# Editing an antibody against a Xanthomonas TIR domain

A methionine juts from a helix of the target, a TIR domain-containing protein from Xanthomonas, into the heavy-chain loops of an antibody Fv. The light chain lies along the same helix, with polar and charged target loops nearby. Every structure and binding outcome here is a computer prediction, and none has been measured.

Target sequence: MTKKRAFISFDYHHDEGAKTMLAGQAKLPDSPFDFKDNSVDEHLTGDWQEKVKRRMDNVDVVIVLCGQHTHTAMGVAAELRIAKEKNKPYFLLAAYSDKTCTKPTSASETDKLYNWTWDNLKILIGGGR

Starting Fv: VH: DVQLVESGGGLVQPGGSRKLSCAASGFTFSDYYMHWVRQAPEKGLEWVAYIDPGSNMKYYADTVKGRFTISRDNPKNTLFLQMTSLRSEDTAMYYCARSEMGTKGSSLAMDVWGAGTTVTVSS VL: DIQLTQSPASLAVSLGQRVTISCRASESVSFSYSKLLQWYQQKPGQPPKLLIYAASKLQSGVPARFSGSGSGTDFSLNIHPVEEDDIAMYFCQQSFIPLFTFGGGTKLEIK

Predicted complex (target, then binder):
């Protein structure tokens, strides 16, 4: 299985732990994806959306980690919008199994929020929906 | 008040099976990642497995993969480790421990441990 | 799997002295702003006790004479001044890559 290059979009105010755990999972030998890039530290500069666009050119898929407050994370909403504009494959992944997770405001009604399981990750990275 | 109590250890023959339990009290069990960690006599610590709050993610050390199964019963505040095909090198004190994503600076630190239960695999 | 190498394997010091225990990871356990390295103390006959999390953050109830530092692949636990209650095994542990791992341990004794 060829590993896919992934961009992780996440709410850096609340969900850094979930992003870190997903990035650690990417390093497992049987992982279907490589952690390539993520949202985060450039949201504080004036040209951050252009940097995100360039980073997305270098990935095969966008993983949107959805936590309890993702509906208020304007950076995540913008990153998903950029992914849609670039026709990048993406999926929404629930960061917590024991908490209500929310979608970014740029998600459509047809965007499913998937449970974070190893089986789901393999299917989703491979293009299954 | 926060407490973890392991049980189910004892003497077992090679190739045998054993199921360990860990009873949790004094906290909301369903909010926590749970771990099993073992320590062979006069040896260091070896992480064995963990399970997320919803049982969506389970991970095992290579030394036990395929032989051990971690599970939890959240309504009963209980963590389990089902062990099969036991070997002499599985002889150890088995601890359960809890951790929480994001609380300890995203570290998943194991902040509460039980006192352990001993499994001895001997012919 | 990340290997954690602790040094020294054992040491003996006088009361009041400073102890530094090293932990080296085979790959970085620092990611973004997170340092996914813990320190545990284990006294004879007891379960491990969390001392330091996120490389440098002191767990509640742990004396201030314990401190942690480091990033990337190199981390240290410092004890100053050493007291008799500190006779124990000390373990580092990483929580970045699943299949979490512990260091081999460091035994601290008082001369």
């Amino acid at each position: 299985m060829t590993k896919k290059r992934a961009f992780i979009s996440f709410d850096y105010h609340h969900d850094e732990g979930a992003k870190t755990m997903l990035a650690g999972q990417a390093k497992l030998p049987d992982s279907p994806f490589d952690f390539k890039d993520n949202s985060v530290d450039e949201h504080l500069t004036g040209d951050w959306q252009e940097k995100v666009k360039r980073r997305m050119d270098n990935v095969d898929v966008v993983i949107v980690l959805c936590g309890q407050h993702t509906h208020t994370a304007m950076g995540v909403a913008a990153e998903l919008r950029i992914a849609k504009e670039k026709n990048k494959p993406y999926f929404l992944l629930a960061a917590y199994s024991d908490k209500t997770c929310t979608k970014p405001t740029s998600a459509s009604e047809t965007d499913k929020l998937y449970n974070w399981t190893w089986d789901n990750l393999k299917i989703l990275i491979g293009g299954g929906r | 008040d926060v407490q973890l109590v392991e049980s189910g250890g004892g003497l077992v023959q090679p190739g045998g099976s054993r199921k360990l339990s860990c009873a949790a009290s004094g906290f909301t069990f369903s909010d926590y990642y749970m771990h099993w960690v073992r320590q062979a006599p006069e040896k260091g610590l070896e992480w064995v497995a963990y399970i997320d709050p919803g049982s969506n993610m389970k991970y095992y050390a290579d030394t036990v993969k395929g032989r051990f199964t971690i599970s939890r019963d959240n309504p009963k505040n209980t963590l389990f480790l089902q062990m099969t095909s036991l070997r002499s090198e599985d002889t150890a004190m088995y601890y359960c421990a809890r951790s929480e994503m994001g609380t300890k600076g995203s570290s998943l630190a194991m902040d509460v441990w039980g006192a352990g239960t001993t499994v001895t695999v001997s012919s | 799997d990340i290997q954690l190498t602790q040094s020294p394997a054992s040491l003996a010091v006088s009361l009041g002295q400073r102890v530094t225990i090293s932990c080296r990871a085979s790959e970085s356990v620092s990611f973004s702003y997170s340092k996914l390295l813990q320190w545990y103390q284990q006294k004879p006959g007891q379960p491990p006790k969390l001392l330091i999390y996120a490389a440098s953050k002191l767990q509640s109830g742990v004396p201030a004479r314990f401190s942690g530092s480091g990033s990337g692949t190199d981390f240290s636990l410092n004890i100053h001044p050493v007291e008799e209650d500190d006779i124990a095994m000390y373990f580092c542990q990483q929580s970045f890559i699943p299949l979490f791992t512990f260091g081999g341990g460091t035994k601290l004794e008082i001369k």

HC and LC mark the antibody's heavy and light chains, each numbered sequentially rather than by an antibody scheme. Every step edits the parent, the best design so far.

## Step 1: LC F96V

LC F96, in CDR-L3, lies across target T20, A23, G24 and K27. With valine there, predicted affinity decreases sharply. The model finds no reliable pose, perhaps because a short, branched side chain cannot cover that stretch of helix. The parent stays.

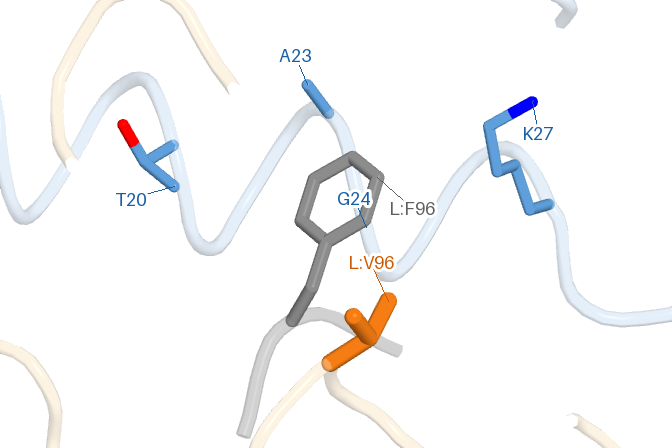
LC F96V overlaid on the parent's pose, with the old side chain gray, the new one orange, and target T20, A23, G24 and K27 blue. Throughout, dashed lines are the polar contacts of just the one model drawn; the discussion ignores those that don't recur across predictions.

## Step 2: LC F31H

In CDR-L1, LC F31 rests against target K19, T20, A23 and F35. Histidine is predicted to be very damaging and is dropped. No convincing pose emerges, which suggests that a smaller, more polar ring is a poor substitute.

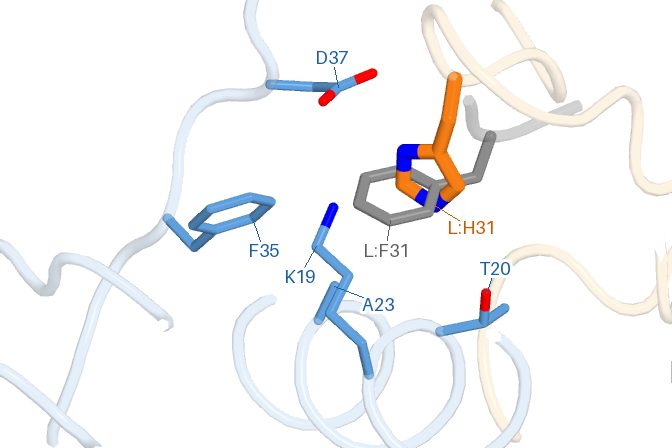
LC F31H with target K19, T20, A23, F35 and D37.

## Step 3: HC P53R/LC P98R

Arginines replace HC P53, which touches target D98, and LC P98, which meets target G24, Q25 and L28. The variant is far less likely to bind, by the model, and is discarded. It has no dependable pose. Added bulk or lost loop rigidity at either position could be responsible.

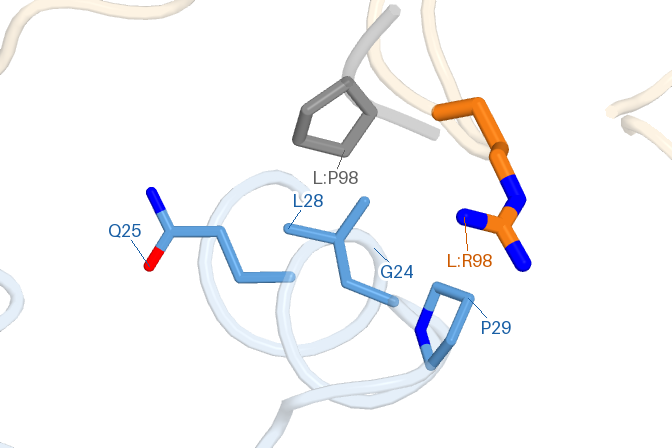
LC P98R overlaid on the parent's pose, beside target G24, Q25, L28 and P29.

## Step 4: HC M101L/LC L36H

HC M101, in CDR-H3, reaches target G17, A18, Y96 and the central methionine, M21. LC L36 touches target T20. Editing both is computed to be strongly unfavorable, so the parent stands.

The histidine still meets target T20, but the leucine loses M21 and Y96, and LC F31 and F96 give up some helix contact. Leucine's shorter reach is a plausible cause, though the edits are not separated.

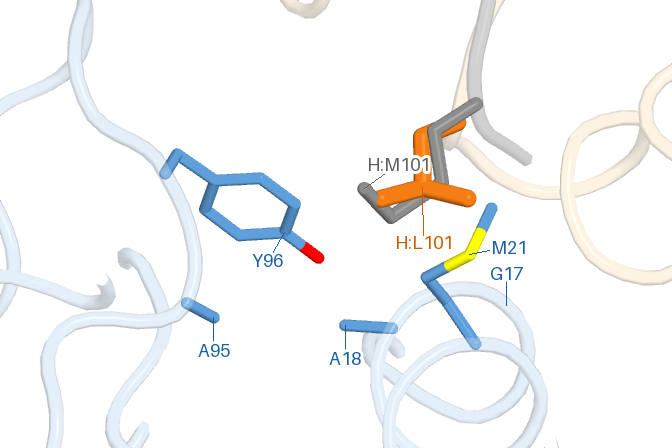
HC M101L among target G17, A18, M21, A95 and Y96.

## Step 5: HC S99A/S107A

Neither of these CDR-H3 serines touches the target consistently. Changing them to alanine is predicted to diminish binding, and both serines stay. The alanines make no steady contact either, but HC Y33 loses target M21, so the hydroxyls may help shape the binding surface indirectly.

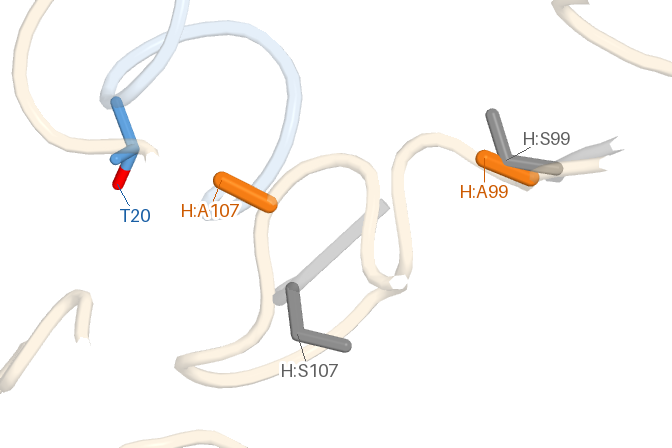
HC S99A/S107A with target T20.

## Step 6: HC M101F

Phenylalanine replaces HC M101 among target G17, A18, M21 and Y96. Predicted affinity increases, and this becomes the parent. The ring keeps the same partners, while HC T103 gains contact with target H14. A broad, rigid side chain probably fills the space between helix and loop better.

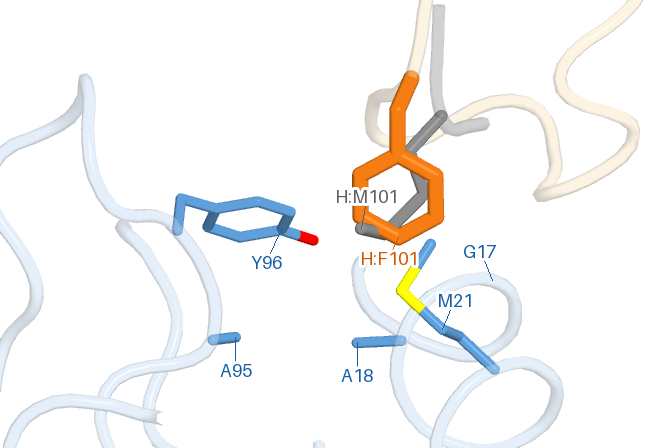
HC M101F among target G17, A18, M21, A95 and Y96.

## Step 7: HC T103E/LC S32E

HC T103 leans on target H14, and LC S32 hydrogen-bonds to target K19. Making both glutamate is predicted to be advantageous, and the pair is carried forward.

HC E103 keeps target H14 and adds a hydrogen bond to H69, while LC E32 forms a salt bridge with target K19. These gains seem to outweigh repulsion from nearby target D15 and E16, though neither edit can be credited alone.

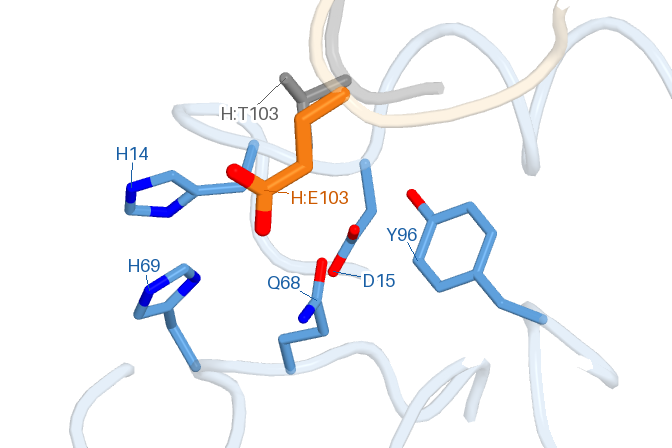
HC T103E with target H14, D15, Q68, H69 and Y96.

## Step 8: HC F101M/LC E32S

Starting residues return in place of HC F101, against target G17, A18, M21 and Y96, and LC E32, paired with target K19. The reversal is computed to be highly unfavorable and is not kept.

Methionine touches the same residues as the ring, and serine trades the salt bridge for a hydrogen bond. HC E103 also loses its bond to target H69, hinting that the ring helps position CDR-H3.

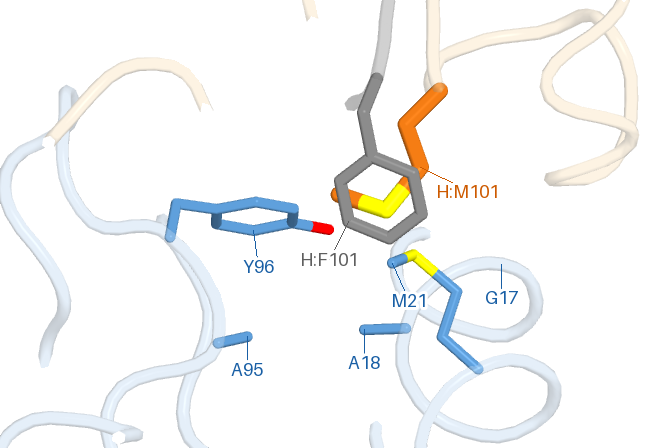
HC F101M among target G17, A18, M21, A95 and Y96.

## Step 9: LC F31T

Threonine replaces the LC ring that covers target K19, T20, A23 and F35. Predicted affinity decreases steeply, leaving the parent in place.

Threonine only grazes target T20, and LC E32 loses its salt bridge. New contacts from LC Y33 to target Y12 and E16 apparently do not compensate. Together with step 2, this points to a need for both size and hydrophobicity.

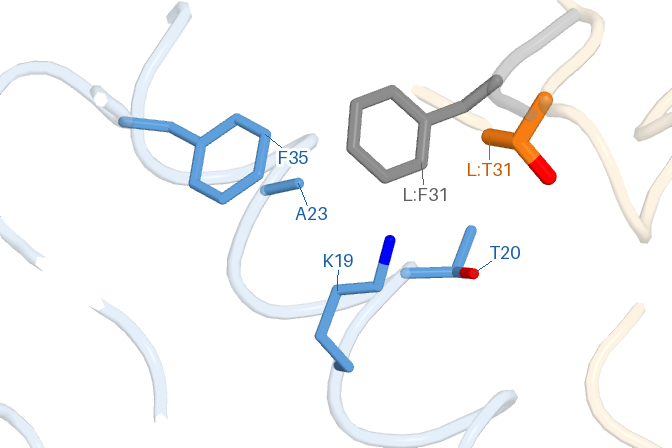
LC F31T facing target K19, T20, A23 and F35.

## Step 10: HC N56E/E103Y

HC N56, in CDR-H2, touches target T117, while HC E103 engages target H14 and H69. These edits are predicted to diminish binding greatly and are set aside.

HC E56 contacts target S97 and hydrogen-bonds to N115, but HC Y103 finds no lasting partner, and HC S106 leaves target G17. The loosened CDR-H3 may cost more than the new bond supplies.

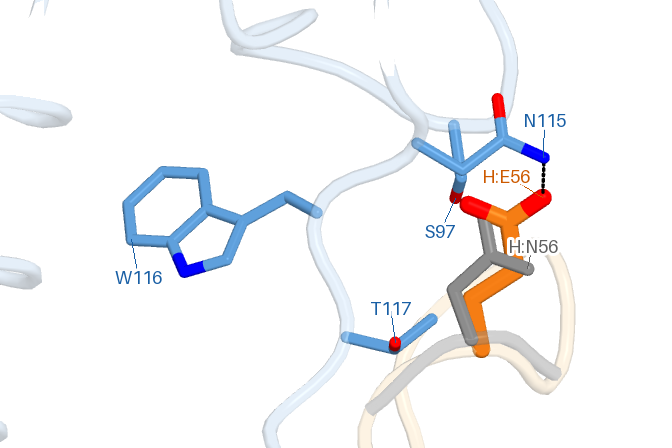
HC N56E beside target S97, N115, W116 and T117.

## Step 11: HC D31S/Y59T

HC D31, in CDR-H1, sits near the like charge of target D98. HC Y59, in CDR-H2, hydrogen-bonds to target Q25 and lies against Q25 and L28. The double edit is predicted to boost binding and becomes the parent.

The serine only brushes target D98, and the threonine target W118. HC M57 exchanges target M21 for T117 and W118, and LC L99 picks up target L28. Relief of charge repulsion, this repacking, or both could explain the gain.

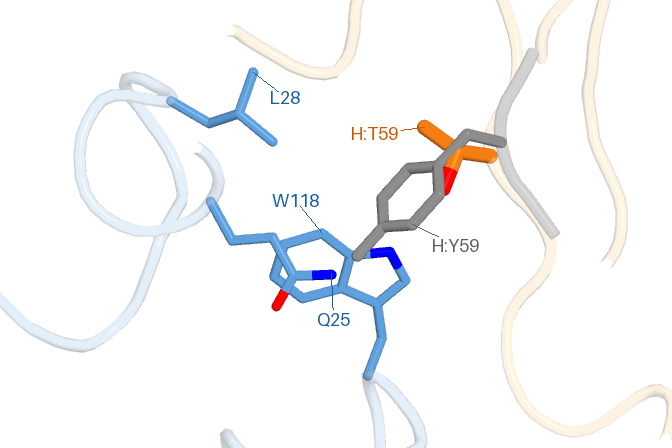
HC Y59T with target Q25, L28 and W118.

## Step 12: LC F96I/P98L

LC F96 covers target T20, A23, G24 and K27, and LC P98 continues along G24, Q25 and L28. With isoleucine and leucine, the antibody is much less likely to bind, by the model, so the parent holds. No trustworthy pose appears, suggesting that hydrophobicity without the matching shape is insufficient.

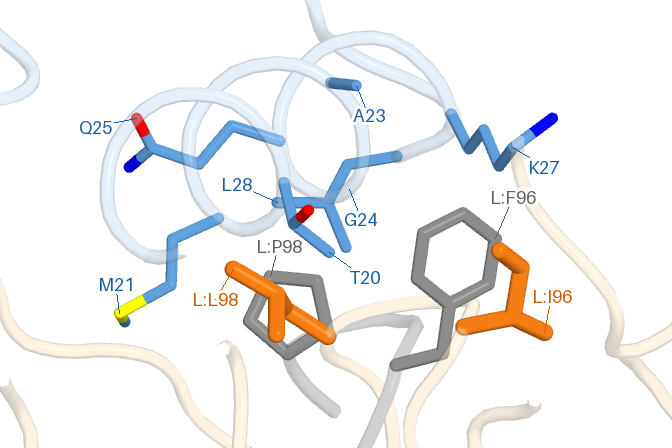
LC F96I/P98L with target T20, M21, A23, G24, Q25, K27 and L28.

## Step 13: HC E103T/LC P98F

This step changes the HC glutamate at target H14 and H69 and the LC proline at target G24, Q25 and L28. It is predicted to be severely damaging, and neither edit is kept.

The threonine has no stable contact, and the phenylalanine meets target M21 and Q25 but misses G24 and L28. Either loss could account for the drop.

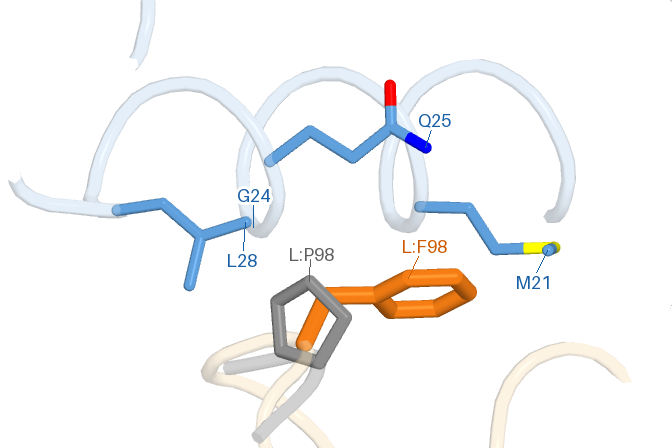
LC P98F against target M21, G24, Q25 and L28.

## Step 14: HC S106F/LC F96H

HC S106 touches target G17, while LC F96 spans target T20, A23, G24 and K27. Replacing both is computed to be very unfavorable, and the parent remains.

The pose shifts. HC F106 reaches target E16 and G17, LC H96 holds no steady contact, and LC P98 loses target L28. The added HC bulk may displace the antibody, or histidine may fail to anchor it.

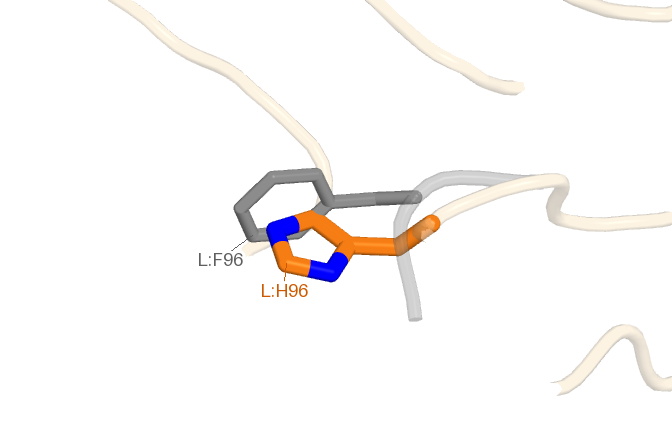
LC F96H, with the parent overlaid on the variant's pose and no target residue near enough to draw.

## Step 15: HC T59Y/F101M

HC T59, which skims target W118, and HC F101, against target G17, A18, M21 and Y96, revert to their starting residues. Predicted affinity decreases, so the reversions are dropped.

Tyrosine regains target L28 without the Q25 hydrogen bond, and methionine keeps the ring's partners. As in step 8, HC E103 loses its bond to target H69, again suggesting that the ring supports its neighbor.

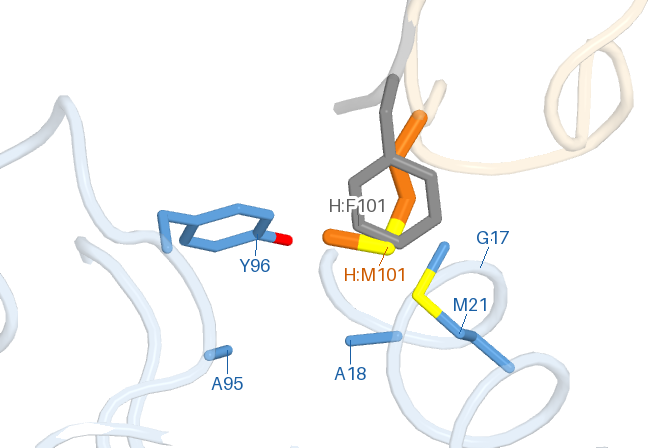
HC F101M beside target G17, A18, M21, A95 and Y96.

## Step 16: HC S30R/F101W

HC S30 has only glancing contact with target D98, while HC F101 fills the space by target G17, A18, M21 and Y96. The edits are predicted to be tolerated, with essentially no change, so the parent is retained.

Arginine hardly engages target D98 either. Tryptophan loses target G17 but hydrogen-bonds to the backbone of A95, possibly an even trade.

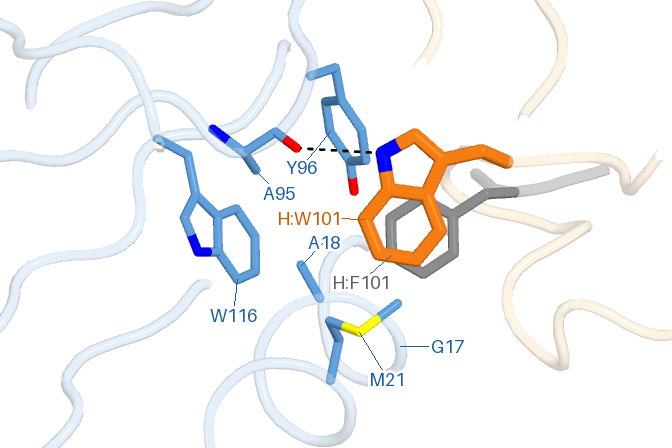
HC F101W among target G17, A18, M21, A95, Y96 and W116.

## Step 17: HC P53V/LC L36K

HC P53 rests on target D98, and LC L36 just reaches target T20. Valine and lysine together are predicted to diminish binding sharply and are discarded.

Each contacts its predecessor's partner, which does little to explain so large a drop. Elsewhere, HC Y33 loses target M21 and HC N56 loses target N115, so the loops may be subtly displaced.

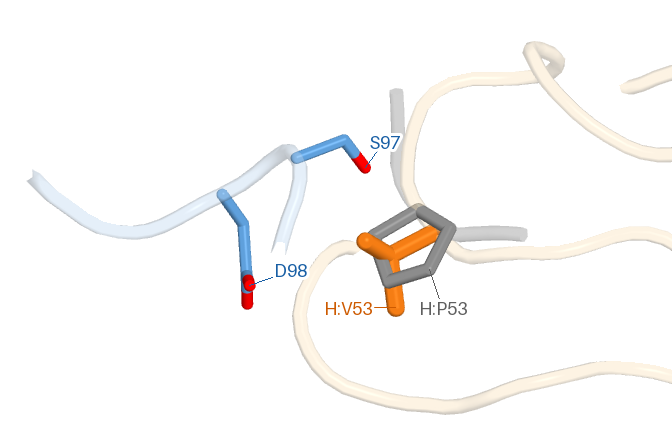
HC P53V next to target S97 and D98.

## The resulting design

The best design comes from step 11 and carries HC D31S/Y59T/M101F/T103E and LC S32E. By the model, it is far more likely to bind than the starting Fv, and its interface is predicted with confidence.

Final Fv: VH: DVQLVESGGGLVQPGGSRKLSCAASGFTFSSYYMHWVRQAPEKGLEWVAYIDPGSNMKTYADTVKGRFTISRDNPKNTLFLQMTSLRSEDTAMYYCARSEFGEKGSSLAMDVWGAGTTVTVSS VL: DIQLTQSPASLAVSLGQRVTISCRASESVSFEYSKLLQWYQQKPGQPPKLLIYAASKLQSGVPARFSGSGSGTDFSLNIHPVEEDDIAMYFCQQSFIPLFTFGGGTKLEIK

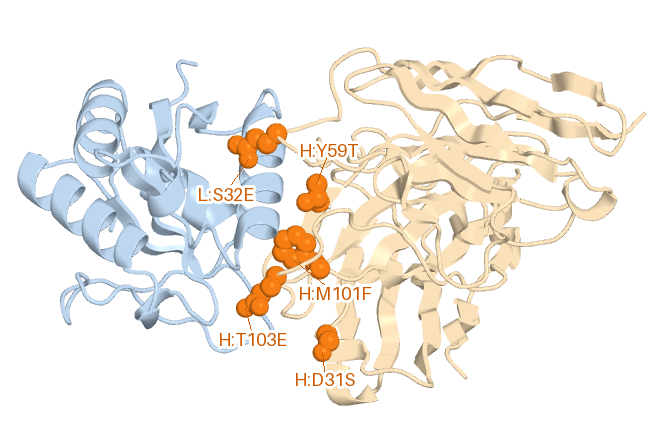
The final complex, with the target pale blue, the antibody pale orange, and side chains that differ from the start as orange spheres.

## What this target wants

The predictions favor large, hydrophobic rings along the target helix: phenylalanine at LC 31 by target K19 and F35, at LC 96 over target A23 and G24, and at HC 101 by target M21 and Y96. Single edits support each of these. Tryptophan also appears tolerated at HC 101, though it is tried only in a pair.

Around that core, the evidence comes from paired edits and is less certain. The model favors glutamates at HC 103 and LC 32, facing target H69 and K19, and small neutral residues at HC 31 and HC 59, with HC M57 lying along target W116 to W118.

The predictions also argue for keeping the prolines at HC 53 and LC 98, the leucine at LC 36, and the serines at HC 99, 106 and 107, since every variant that changes them fares worse. Their clearest warning is against smaller or more polar replacements for LC F31 and F96.